Client: A glutamate on a helix of the target faces my nanobody, next to a strand that could pair with a loop. The target is a CPXCG motif-containing cysteine-rich protein from Pseudomonadota.

Target: MSYIKIQCDDCQKVHQIDAKEIDFEQVDSDERQMGAEITYEGNVEIQCDCGKNIEVNHLFWEYPEGVENHKETEVSGGTVVENTL

Starting nanobody: QVQLQESGGGLVQSGGSLRLSCAASRNILSYDAMGWYRQAPGNQRELVASITNDGITDYVDSVKGRFTISRDIAENTVYLQMNSLNPEDTAVYYCKGERRLPNYILLYWGKGTQVTVSS

Here is the predicted structure of the unmutated complex.
């Protein structure tokens, strides 16, 4: 199970967001030598019990389909503690 | 693919009515609460109306008696009936869904629909 752990910048509580809570969309597809390279993007926002909003944007690429080869994660409102996405 | 998609906005004369719809891709009962927010230029996004999973509604004072939040569980849709509109109701209206987890709330927002009320 893939997840990201983020420490709230305000109250320092650590939150785990499981990948199943992130709705990924296919946002791009490029044809290459071994088939399509597909780009997925997921955005999630959480509100910590202290009131701080934390936003996560995660991109990953598959090439060939079903084989992940690149990924990027950006976070605001919090600090990444662990990222297995 | 958008988790929440609003429709029904537009231009309407003062005193008129509009009905906003928010179609959800998830079962709307999977949200602990859903609601409508609005944002006028230069202002912060403000709560307009909310409805909890068990059907409890709440409204900001400025819309009480004029706006009604409702839902159709079978159609997976939340509505905002807006009556007696005035120019101060002009804003982008956003649908929001909330899922509470033990230590935080997951927030889902639609893209928004413009409501413009002319005098």
């Amino acid at each position: 199970m893939s997840y990201i752990k983020i420490q709230c910048d305000d109250c320092q509580k650590v939150h785990q967001i499981d990948a199943k809570e992130i709705d990924f969309e296919q946002v791009d597809s490029d044809e290459r030598q071994m088939g399509a390279e597909i780009t997925y993007e997921g955005n999630v926002e959480i509100q910590c019990d202290c009131g701080k909003n934390i936003e996560v944007n995660h991109l990953f690429w598959e090439y060939p389909e079903g084989v992940e080869n690149h990924k990027e994660t950006e976070v605001s409102g919090g600090t990444v503690v662990e990222n297995t996405l | 693919q958008v988790q929440l998609q609003e429709s029904g906005g537009g231009l309407v004369q003062s005193g008129g009515s509009l009905r906003l719809s928010c179609a959800a891709s998830r079962n709307i009962l999977s949200y602990d609460a859903m609601g409508w927010y609005r944002q006028a230029p230069g202002n912060q996004r403000e709560l307009v109306a909310s409805i909890t999973n068990d059907g409890i509604t709440d409204y900001v004072d400025s819309v009480k008696g004029r706006f009604t939040i409702s839902r159709d569980i079978a159609e997976n849709t939340v509505y905002l009936q807006m009556n007696s509109l005035n120019p101060e109701d002009t804003a982008v209206y956003y649908c929001k869904g909330e899922r509470r987890l033990p230590n935080y709330i997951l927030l889902y927002w639609g893209k928004g629909t413009q409501v413009t009320v002319s005098s």

How do they meet?

Consultant: Every structure and every effect on binding here is a model's prediction, untested by experiment. Numbering runs sequentially along each chain. The nanobody's CDR3 pairs backbone to backbone with the target strand from Glu45 to Gln47 and also reaches that glutamate, Glu21. Each variant is compared with the parent, the best design so far.

Client: What does R26H do in CDR1?

Consultant: It is expected to leave affinity about the same. The arginine only grazes target Lys20 and Glu21, and histidine makes no lasting contact, so little is at stake.

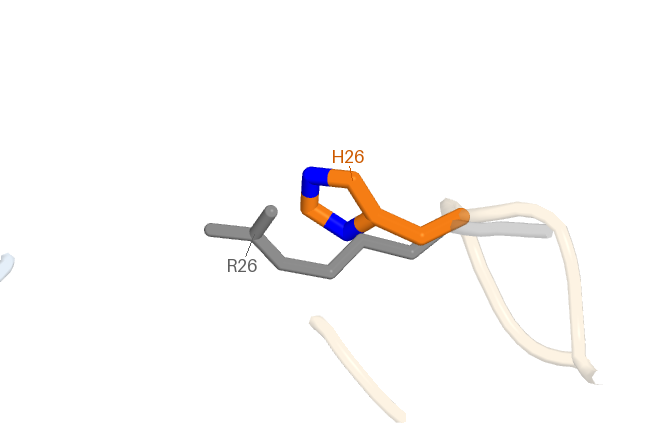
R26H, with the old binder laid onto the new pose and no target residue near enough to draw; close-ups show old side chains gray, new ones orange and target residues blue. Dashes in these pictures mark polar contacts in a single prediction; some don't hold up in repeat predictions, and the text doesn't count them.

Client: And R99G, L107G and Y108W together in CDR3?

Consultant: They are expected to reduce affinity sharply. In the parent, Arg99 forms a salt bridge with target Glu21, Leu107 pairs with Glu45, and Tyr108 hydrogen-bonds to the Glu21 backbone. The variant has no reliable pose, and this result cannot apportion the blame.

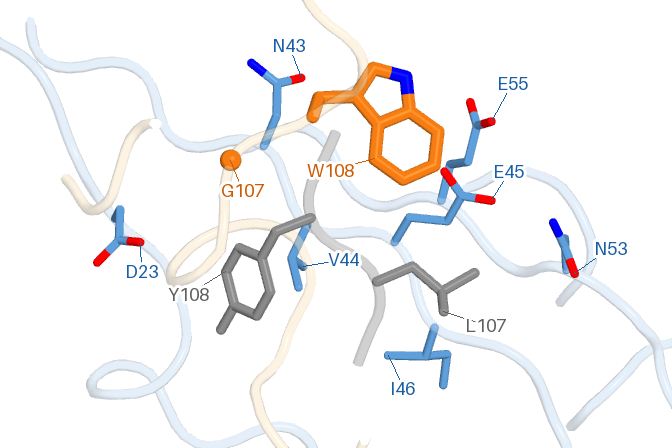
L107G and Y108W laid onto the parent's pose, near target Val44, Glu45 and Ile46.

Client: What about R99H alone?

Consultant: Predicted affinity hardly moves. The shorter, mostly neutral histidine gives up the salt bridge to target Glu21, which suggests that the bridge is dispensable.

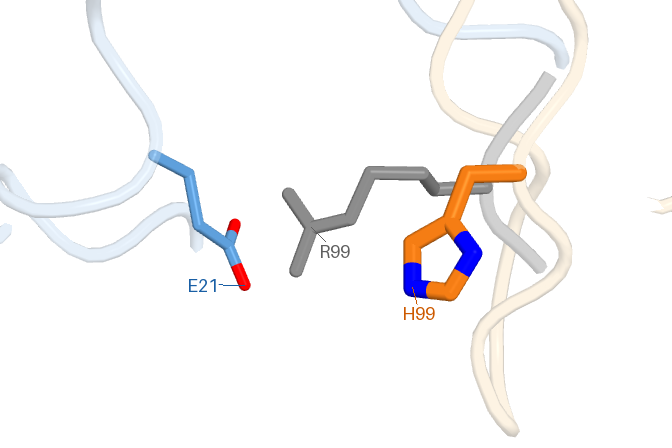
R99H beside target Glu21.

Client: Back in CDR1, R26K?

Consultant: No real change in affinity is expected. Lysine keeps the charge but loses the faint touch on target Lys20 and Glu21, as histidine does.

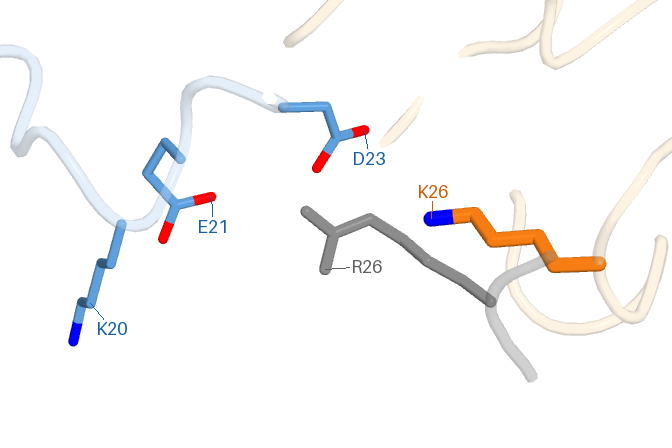
R26K near target Lys20, Glu21 and Asp23.

Client: How does L107G fare by itself?

Consultant: It is expected to reduce affinity greatly. Leucine hydrogen-bonds backbone to backbone with target Glu45 and rests against Glu45 and Gln47; with glycine, no dependable pose emerges. Glycine could form the same backbone bond, so the likely cost is lost packing and a floppier strand. This replacement alone could account for the earlier triple's result.

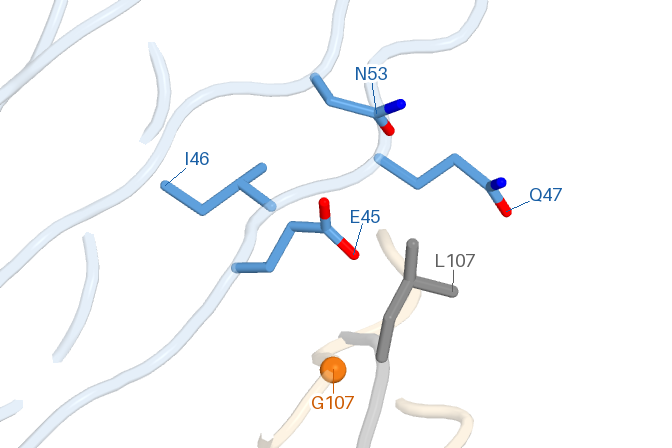
L107G beside target Glu45, Ile46 and Gln47.

Client: And its neighbor, with L106R?

Consultant: Affinity should stay similar in the prediction. Leucine lies against target Glu21 and Ile46, whereas arginine bonds to the Glu21 backbone and leans on Val44. Framework Gln3 also stops packing against target Asp23. The gains and losses seem to cancel.

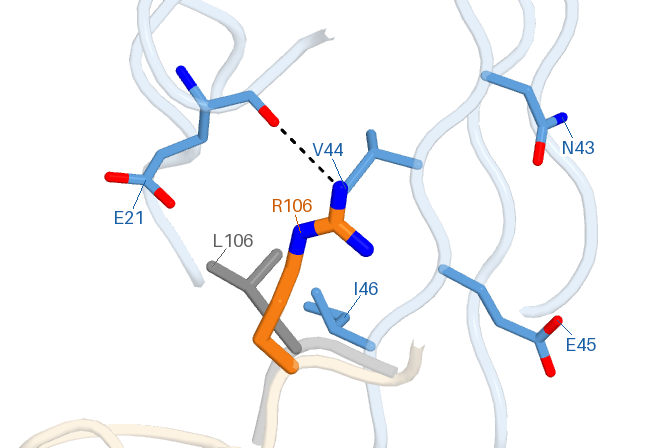
L106R among target Glu21, Val44 and Ile46.

Client: What happens with Y104R in CDR3?

Consultant: This is expected to reduce affinity. Tyrosine sits against target His15 and Ile46 and hydrogen-bonds to the Gln16 backbone. The arginine variant cannot be placed with confidence; a flexible, charged chain probably substitutes poorly for a flat ring here.

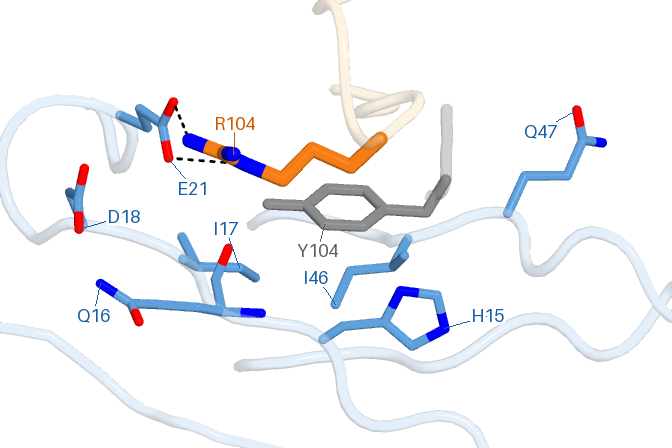
Y104R near target His15, Gln16 and Ile46.

Client: And I105T, one residue along?

Consultant: It is expected to enhance affinity, and this variant becomes the parent. Both residues pair with target Gln47 through the backbone, while Leu107 loses its packing on Gln47. The contacts don't explain the gain, though threonine suits strands and may be more comfortable in solvent.

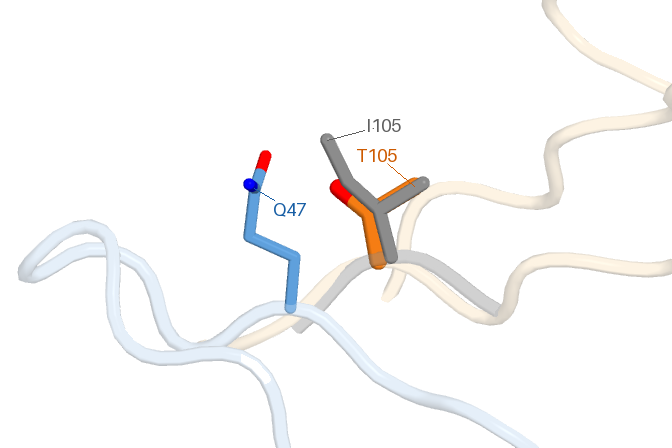
I105T beside target Gln47.

Client: What about R99K, R100E and L107P in CDR3?

Consultant: Together they are expected to reduce affinity severely. The parent's arginines bridge to target Glu21 and Asp49, and Leu107 pairs with Glu45; the variant finds no credible pose. Glutamate could repel Asp49, and proline lacks the backbone NH used in strand pairing, but neither effect is isolated.

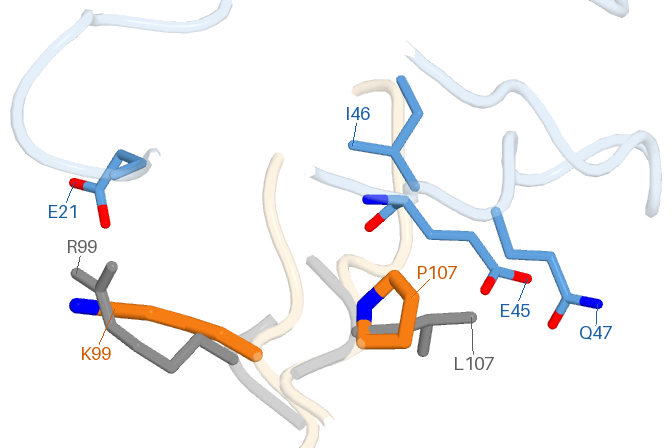
L107P and R99K laid onto the parent's pose, near target Glu21 and Glu45.

Client: How does Y104F compare?

Consultant: Predicted affinity is essentially unchanged. Phenylalanine loses the bond to target Gln16 but keeps His15 and Ile46 and adds Ile17. Nearby, Leu107 regains target Gln47 and Leu106 leaves Ile46. The ring appears to matter more than its hydroxyl.

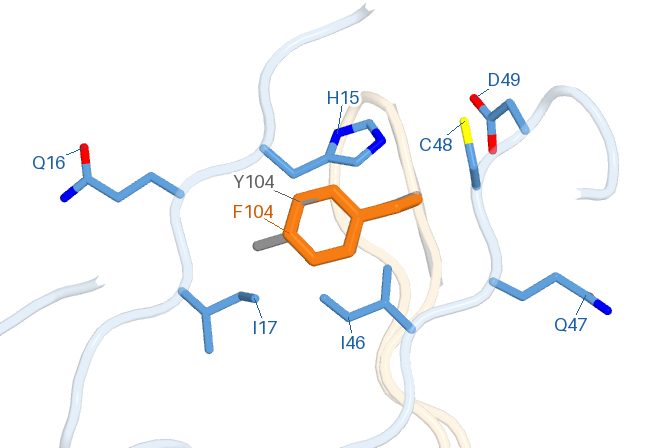
Y104F among target His15, Ile17 and Ile46.

Client: And N103G in CDR3?

Consultant: The replacement is expected to enhance affinity and is carried forward. Asparagine touches target Lys13 and makes a backbone hydrogen bond with Asp49; glycine keeps only the bond. Glycine may ease the loop's turn, but the contacts themselves show no reason for a gain.

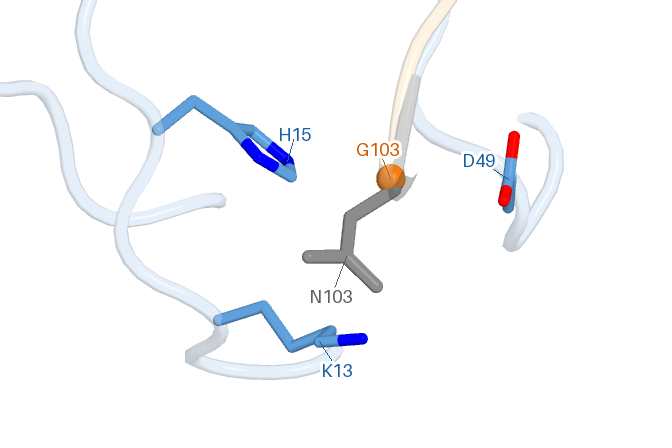
N103G near target Lys13, His15 and Asp49.

Client: What do R99I, G103A and Y104R do together?

Consultant: They are expected to reduce affinity by a wide margin. Isoleucine drops the bridge to target Glu21, and alanine touches Lys13 while keeping the Asp49 bond. Arg104 retains His15 and Gln16 and bridges to Glu21, but leaves Ile46. Binder Tyr108 trades a Glu21 hydrogen bond for packing on Glu21 and Val44. Y104R is a suspect, given its result alone, though the others may contribute.

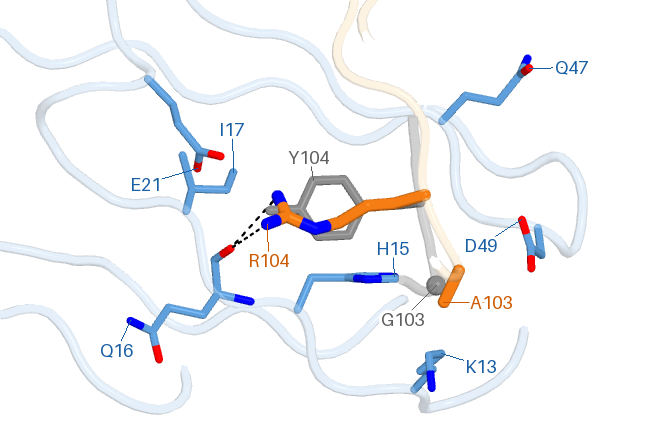
Y104R and G103A near target Lys13, His15, Glu21 and Asp49.

Client: And Y104V?

Consultant: Valine is expected to reduce affinity. It still touches target His15 and Ile46 and adds Gln47, but loses the Gln16 bond; binder Leu106 and Tyr108 pick up Val44. Since phenylalanine loses that bond harmlessly, the missing ring is the likelier cause.

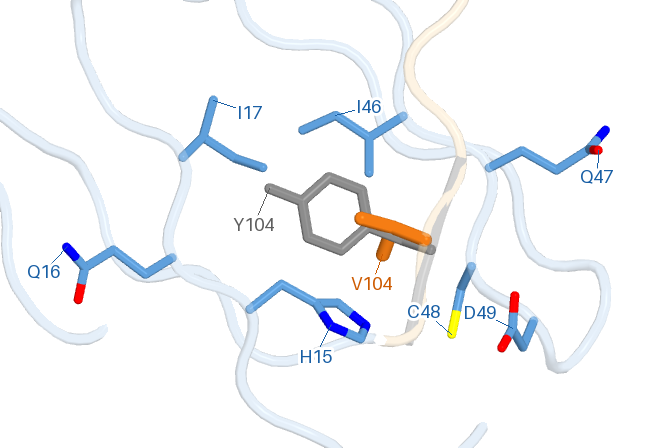
Y104V among target His15, Ile46 and Gln47.

Client: What about Y104N, L106K and Y108A?

Consultant: The combination is expected to reduce affinity. Asparagine still touches target His15 and Ile46, and exchanges the Gln16 bond for bonds to His15 and Asp49. Lysine forms a salt bridge with Glu21 and packs against Val44 and Ile46. Alanine forfeits Tyr108's bonds to Glu21, and binder Lys111 loses its bridge to target Glu25. The new polar contacts apparently cannot offset losing two rings, though no single replacement can be blamed.

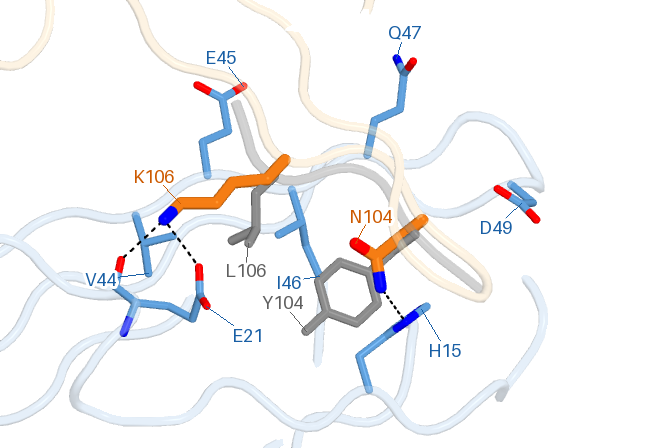
Y104N and L106K near target His15, Glu21, Ile46 and Asp49.

Client: And E98D, R99K and L101M in CDR3?

Consultant: This trio is expected to enhance affinity, and all three join the parent. Lysine preserves the bridge to target Glu21, while positions 98 and 101 have no persistent target contact before or after. Leu107 gains packing on target Ile46, so a subtle loop adjustment is possible, but the credit belongs to the set.

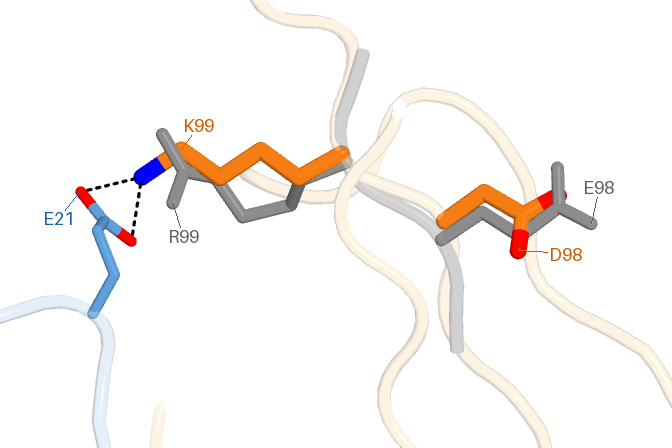
R99K and E98D, with target Glu21.

Client: What does G103Y do?

Consultant: It is expected to make little difference to affinity. Tyrosine keeps the backbone bond to target Asp49 and touches Lys13, and framework Gln3 gains a bond to target Asp23. A large side chain fits, so glycine's earlier advantage is probably not just small size.

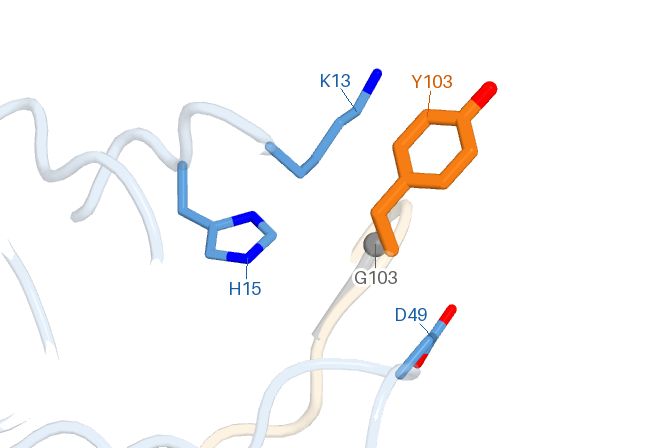
G103Y near target Lys13, His15 and Asp49.

Client: And L106I?

Consultant: Expected affinity holds about level. Isoleucine covers target Glu21 and Ile46 as leucine does, although Leu107 slips off Ile46. The parent stays.

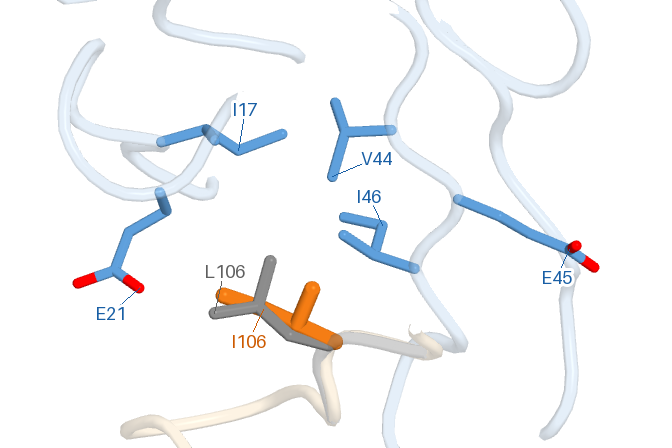
L106I among target Glu21, Val44 and Ile46.

Client: Which design is best overall?

Consultant: The one carrying E98D, R99K, L101M, N103G and I105T. Its predicted affinity is far above the start's, and its interface is modelled with confidence.

Final nanobody: QVQLQESGGGLVQSGGSLRLSCAASRNILSYDAMGWYRQAPGNQRELVASITNDGITDYVDSVKGRFTISRDIAENTVYLQMNSLNPEDTAVYYCKGDKRMPGYTLLYWGKGTQVTVSS

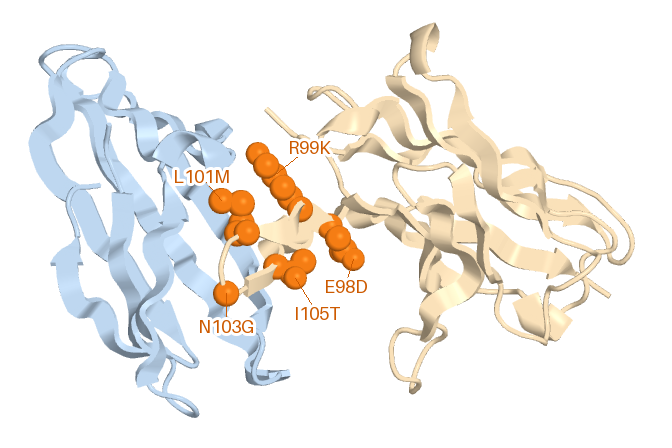
The final complex, with the target pale blue, the binder pale orange and the side chains that differ from the start as orange spheres.

Client: So what does this target want from a binder?

Consultant: The predictions favor a CDR3 that extends the target's sheet, with binder positions 103, 105 and 107 bonding through the backbone to target Asp49, Gln47 and Glu45. They favor glycine or tyrosine at 103, threonine at 105 and leucine at 107. Position 104 wants an aromatic ring against target His15, Ile17 and Ile46.

Binder Arg100, Tyr108 and Trp109 hold target Asp49, Glu21 and Glu45 respectively, though none is varied alone. There is more freedom at 106, which takes leucine, isoleucine or arginine, and at 99, whose salt bridge seems optional. Position 26 is tolerant in the starting design, although Arg26 reaches target Lys20 and Asp23 in the final one.

The predictions argue against glycine at 107 and arginine or valine at 104. Proline at 107 and an acid at 100 also look risky, on the evidence of one combined variant.